Minibinder design against an Lrp/AsnC family transcriptional regulator

The binder covered a surface made of a helix and an adjacent beta strand near the C-terminus of the target, an Lrp/AsnC family transcriptional regulator from Pseudomonadota. Structures and effects on binding all came from computational prediction, and none was measured.

Target sequence: MDDLDRKLIAQLRLDGRMPVAMLAAKLDVSRGTIQKRLDKLINSNAIRGFTVRTREEIDTNILRAMMNIKTSGKKPAAIIKALNGLPEVVALYTTNGVWDYVAELRAETLADFDRVLREVRSIDGVATTETSLLLGSV

Starting design, a 90-residue minibinder: SGPYEPYLKLFRAAIAEQRRKGVPVSAALLRAMRTFRDDPDQANAAFHEFLRIRRELNKTHRVTLIMTFEGDSPVADVLVEIDPKPGAHQ

The predicted pose of the binder on its target:
Amino acid sequence: MDDLDRKLIAQLRLDGRMPVAMLAAKLDVSRGTIQKRLDKLINSNAIRGFTVRTREEIDTNILRAMMNIKTSGKKPAAIIKALNGLPEVVALYTTNGVWDYVAELRAETLADFDRVLREVRSIDGVATTETSLLLGSV
Amino acid sequence: SGPYEPYLKLFRAAIAEQRRKGVPVSAALLRAMRTFRDDPDQANAAFHEFLRIRRELNKTHRVTLIMTFEGDSPVADVLVEIDPKPGAHQ
């Protein structure tokens, strides 16, 4: 990852739909250079995907939560794989202290949310969880 | 019923905090709680109506709603606090 790659990613964080021609102009390189770097970043999984940011009003039917996860010393790769396999887990972080992971959850219904609580607790190696439903921003 | 009881606890805590702080409790909020309690087919929609009402109140008040579940327990800790925003309605 060089300086051009970092600048390219920074521009795409601001506008993921920015045309290659504009990226080339902003970064003072050729369109061919931008396309080659973008392909390399995507193929290497340095860019894992693109998404949309919406206002809360548009996402009114989505339940959001943060889940703290403590594991009992089983292989972390298998646990991480199982957690990332749940569609409702939209982000997964390691943490310090008492908890080993924090997961960001999104679910459409209370039933889906309750099911995810059970499914995470059923993963071999997960000892305890503590989940806080995000009921709005402050 | 059982698995949804923590959410009813949140409804009741929100109503109690609004009354304690002198914030009017709307007919819509009371209807949402009754719908959530009494009509399982509408419980999810009623809960989202609760969240909409909270978003409206958050225009003039700092609304803190916390529900915390241990494991997959049907019991949750609930905290509700409502305070006026600086420079907003008192």

In the starting model, the binder's helices met a hydrophobic patch formed by target L63, L110, L133 and L135, while its first strand paired with target residues 129 to 133. Each candidate was made from the baseline, the best design up to that point, and compared with it.

Y7R/H48F/M67K ranked far lower than the starting design and had no reliable binding pose. Binder Y7, in helix 1, had rested on target L110 and L133 and hydrogen-bonded to D114. Binder H48, in helix 3, had touched target N61 and L63, and the strand residue M67 had lain against target L133 and L135. Two positive charges among these leucines were a plausible cause, though no mutation was tested separately.

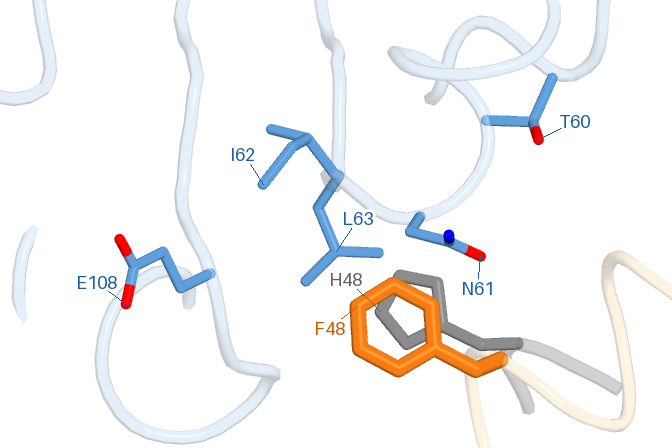
Binder H48F near target N61 and L63, with the old side chain gray, the new one orange and target residues blue. The close-ups each come from a single predicted structure, whose polar contacts are dashed; some don't hold up in repeat predictions, and the text doesn't count them.

E70S was predicted to be very harmful, leaving the placement of the binder uncertain. Binder E70, in the first strand, had only grazed target T129, so its contacts did not explain the loss.

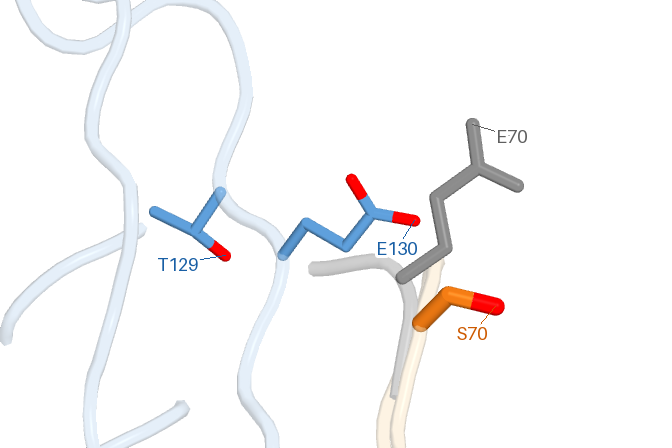
Binder E70S beside target T129 and E130.

F36Q/N44S/E70N underperformed badly in silico, again without a dependable pose. Binder F36, in helix 2, had leaned on target L110, and binder N44, in helix 3, had touched target T109 and hydrogen-bonded to the L110 backbone. A polar glutamine and a shorter serine might have covered that leucine poorly, but the change at binder E70 could also have been responsible.

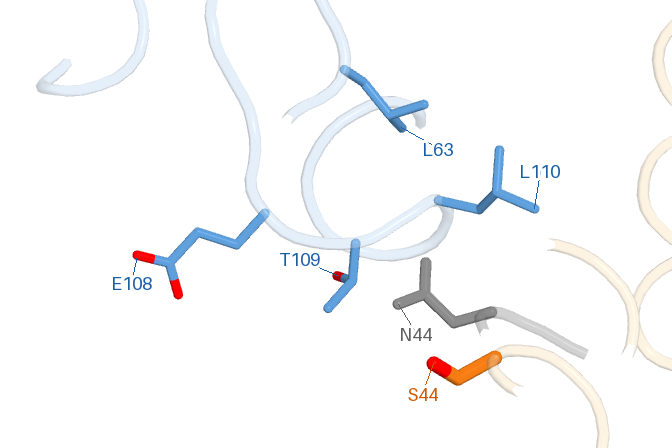
Binder N44S near target T109 and L110.

A14L/M33A/D72N ranked about level with the baseline and was not kept. Binder positions 14 and 33 had no stable target contact before or after. In the loop following the strand, binder N72 still touched target L117 and R118 but no longer reached R121. Elsewhere, binder Y4 gained target A111, while binder Y7 lost its hydrogen bond to target D114 and binder F36 left target L110.

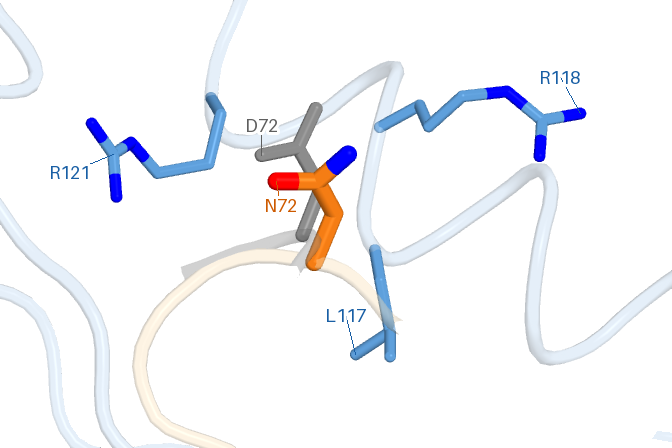
Binder D72N beside target L117, R118 and R121.

F47Y/N58I/G71E was expected to hurt greatly, and no trustworthy complex emerged. Binder F47, in helix 3, had sat among target L63, L110 and L135, where a hydroxyl might lack a partner. Binder N58 had hydrogen-bonded to the target S137 backbone, which an isoleucine side chain cannot do. Binder G71 had paired with the target T129 backbone, possibly relying on glycine's flexibility. Any of the three could have mattered.

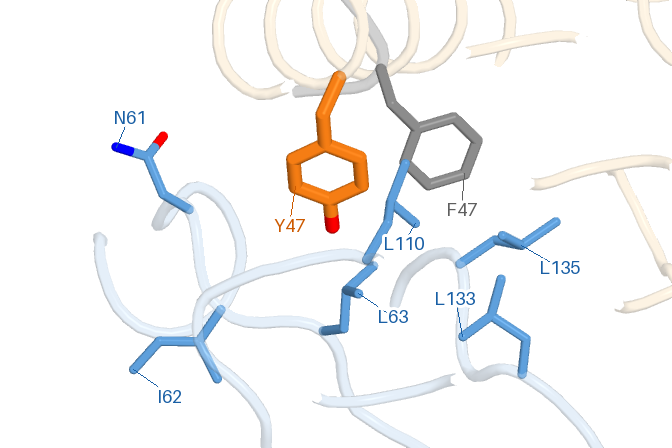
Binder F47Y among target L63, L110, L133 and L135.

E70L ranked far lower, with no convincing pose. Both a small polar and a hydrophobic replacement had now upset the starting design here, which the glancing contact with target T129 could not account for.

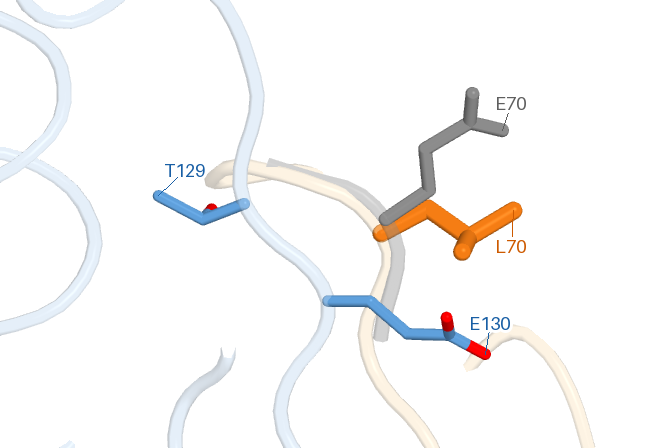
Binder E70L next to target T129 and E130.

R55N/L65Y/M67Y was predicted to be strongly harmful and could not be placed reliably. Binder R55, in helix 3, had touched target T60. The binder's strand residues L65 and M67 had both contacted target L135, with M67 also against L133. Two bulky rings may have crowded the paired strands, although their effect was not separated from that of R55N.

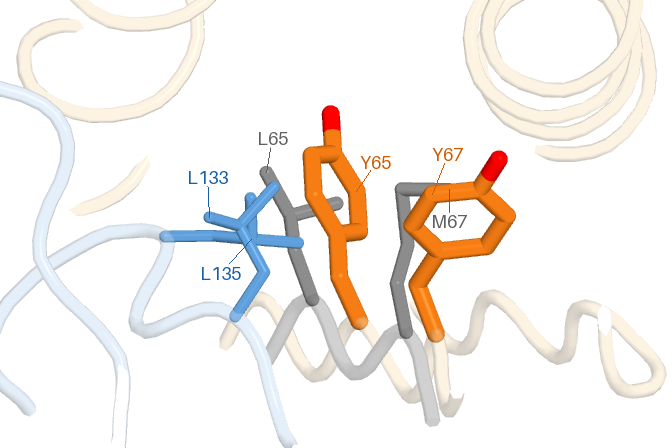
Binder M67Y and L65Y facing target L133 and L135.

L10V outperformed the starting design in silico and became the baseline. The smaller side chain in helix 1 still touched target L135. New backbone hydrogen bonds joined binder V63 to target S137 and binder L65 to target L135, and binder Y7 settled against target D114. Trimming the leucine may have allowed the strands to pair over a longer stretch.

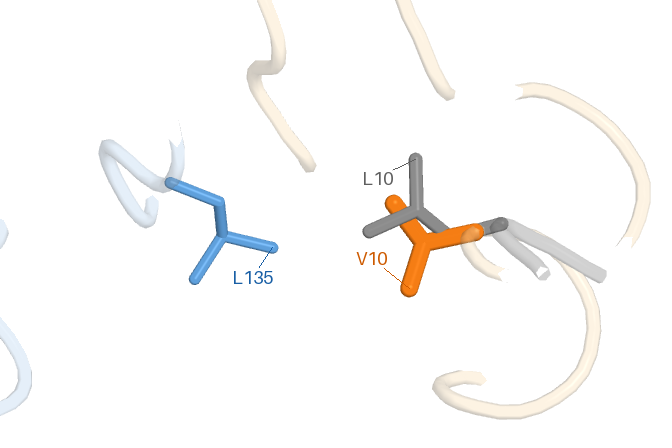
Binder L10V near target L135.

R55F/V63R/F69M underperformed the new baseline by a wide margin, with no credible pose. Binder R55 had hydrogen-bonded to the target T60 backbone, and binder V63 had paired with target S137. The ring of binder F69 had covered target F113, L117 and L133. Losing that ring, the arginine's hydrogen bond or a strand-favoring valine might each have contributed.

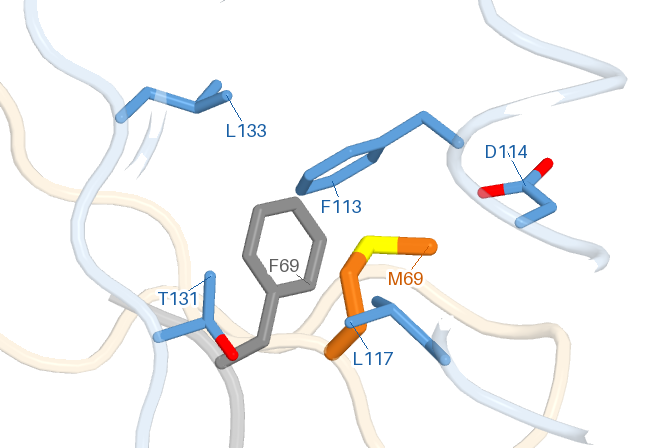
Binder F69M near target F113, L117 and L133.

F36L ranked lower. The leucine scarcely reached target L110, on which the phenylalanine had rested. Binder V10 also lost target L135, and the backbone bonds gained with L10V disappeared. The larger ring therefore seemed to help seat the binder as a whole.

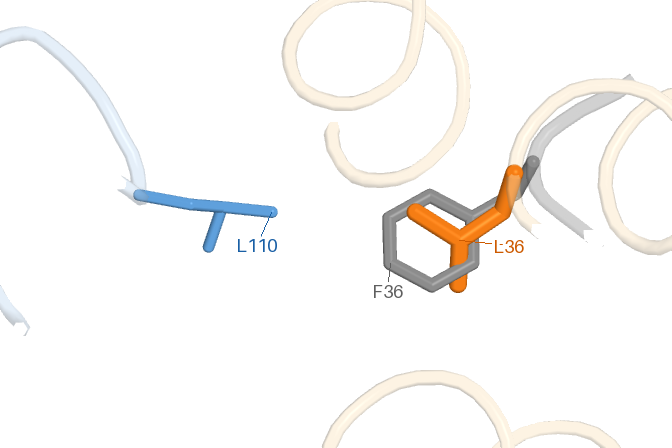
Binder F36L beside target L110.

Y7F was predicted to be helpful and was carried forward. Removing the hydroxyl ended the hydrogen bond to target D114, and the pose shifted. The ring kept target L110, F113 and D114 and exchanged L133 for L117. Binder Y4 gained target D114, binder N44 gained target L110, and binder F47 moved from target L135 to L133. Binder V10 and R54 also lost interactions with target L135. The benefit may have come from this reseating along the target helix.

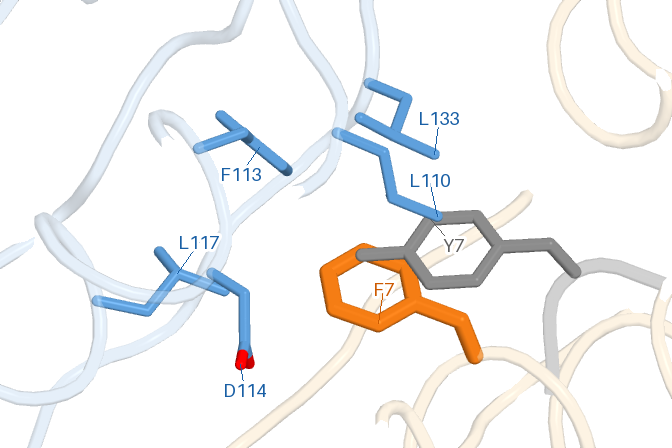
Binder Y7F among target L110, F113, D114, L117 and L133.

P74I was expected to hurt severely, and the pose became unreliable. Binder P74 had merely brushed target R121, too little to explain the result. The rigid proline may have held the shape of the loop after the strand.

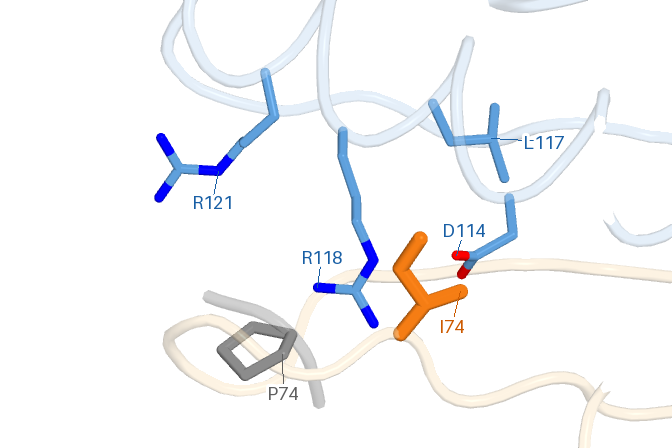
Binder P74I near target L117, R118 and R121.

D72N on its own ranked higher and joined the baseline. The aspartate had hardly touched target R121 and S122, whereas the asparagine lay against both. Binder L65 also gained a backbone hydrogen bond to target L133. A neutral amide apparently suited this position despite the nearby arginine. The earlier candidate containing D72N had shown no gain, but it had two other mutations and predated the pose shift.

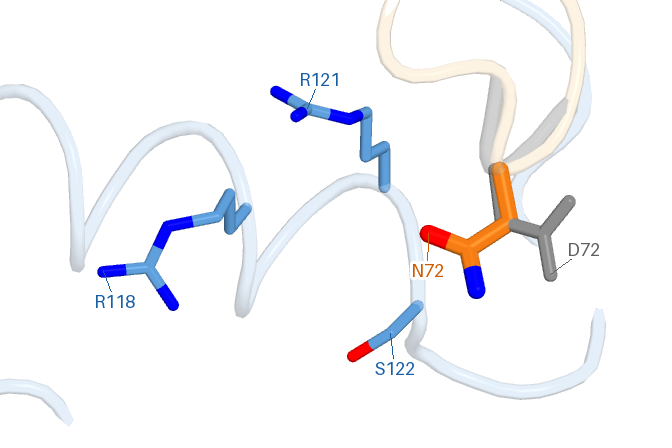
Binder D72N beside target R118, R121 and S122.

H48M/R54M/M67L outperformed the baseline in silico, and all three mutations were retained. In helix 3, binder M48 kept the contacts with target N61 and L63, and binder M54 stayed on target L135. Binder L67 kept a backbone bond to target T131, while its side chain met L133 rather than L117. Binder L51 gained target L63. Nonpolar side chains plausibly matched these leucines better than histidine and arginine, but no single mutation could be credited.

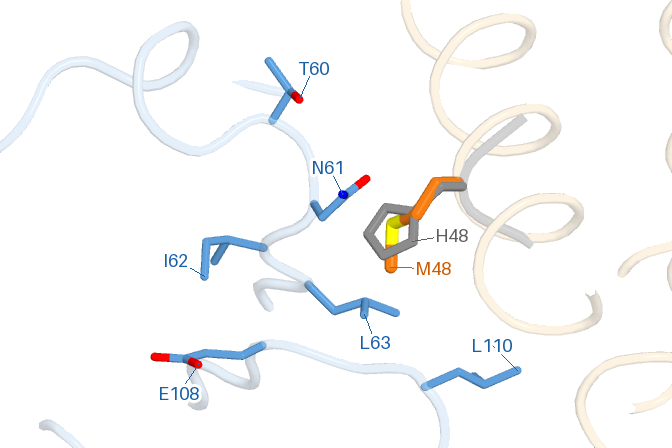
Binder H48M near target N61, L63 and L110.

F7Y was predicted to be harmless but no better, so phenylalanine stayed. The tyrosine restored the hydrogen bond to target D114 but lost L117. Binder N44 also lost its packing on target L110, and binder F47 left target L133. In this background, the polar bond and the lost packing may have roughly balanced.

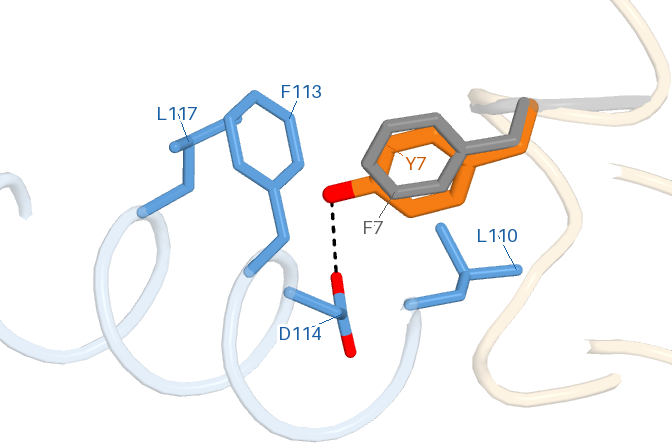
Binder F7Y near target L110, F113, D114 and L117.

E70F ranked about the same as the baseline and was not adopted. Binder E70 by now touched and hydrogen-bonded to target T128, and phenylalanine kept only the packing. That bond appeared dispensable. The contrast with E70S and E70L suggested that tolerance here depended on the pose or on the replacement chosen.

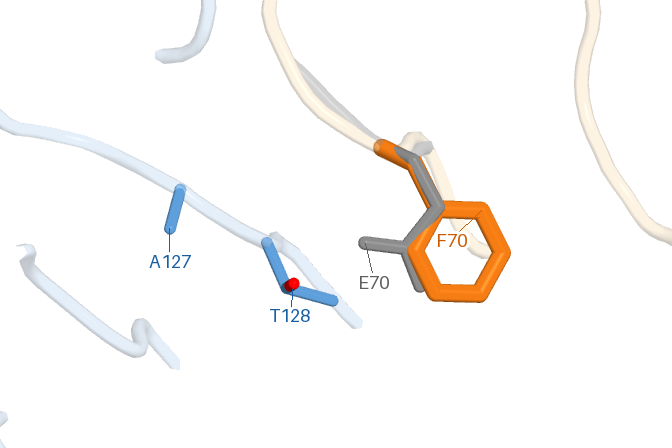
Binder E70F beside target A127 and T128.

F69V was expected to hurt and was discarded. Valine preserved both the contact with target R121 and the backbone bond to target T129. However, binder M54 lost target L135, and binder N72 lost target S122. The large ring may have steadied both ends of the interface.

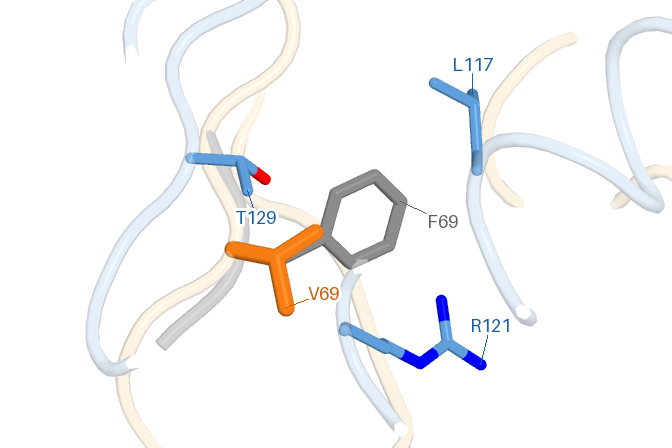
Binder F69V near target L117, R121 and T129.

The best design carried Y7F/L10V/H48M/R54M/M67L/D72N. It ranked far higher than the starting design, and its interface was predicted with confidence.

Final sequence: SGPYEPFLKVFRAAIAEQRRKGVPVSAALLRAMRTFRDDPDQANAAFMEFLRIMRELNKTHRVTLILTFEGNSPVADVLVEIDPKPGAHQ

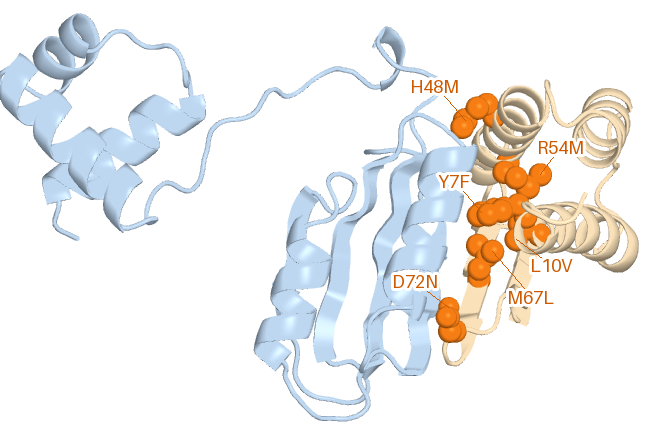
The final complex, with the target pale blue, the binder pale orange and side chains that differ from the start shown as orange spheres.

Overall, the predictions favored a binder that paired with the target's strand and covered the neighboring hydrophobic patch. Binder residues 65, 67, 69 and 71 made backbone bonds to target L133, T131, T129 and A127, respectively, two residues away from the starting register. Aromatic rings were preferred at binder 36, on target L110, and binder 69, on target R121. Phenylalanine suited binder 7 against the target helix, with tyrosine comparable in the final background. Valine was favored at binder 10 and asparagine at binder 72. Binder F47, M48, L51, M54, L65 and L67 together supplied nonpolar cover for the target's leucines.

The predictions argued against shrinking binder F36 or F69, replacing binder P74 with isoleucine, and assuming that a lightly contacting residue such as binder E70 was free to change. Charges beside the leucine patch and tyrosines at binder 65 and 67 also looked unfavorable, although that evidence came only from combined mutations.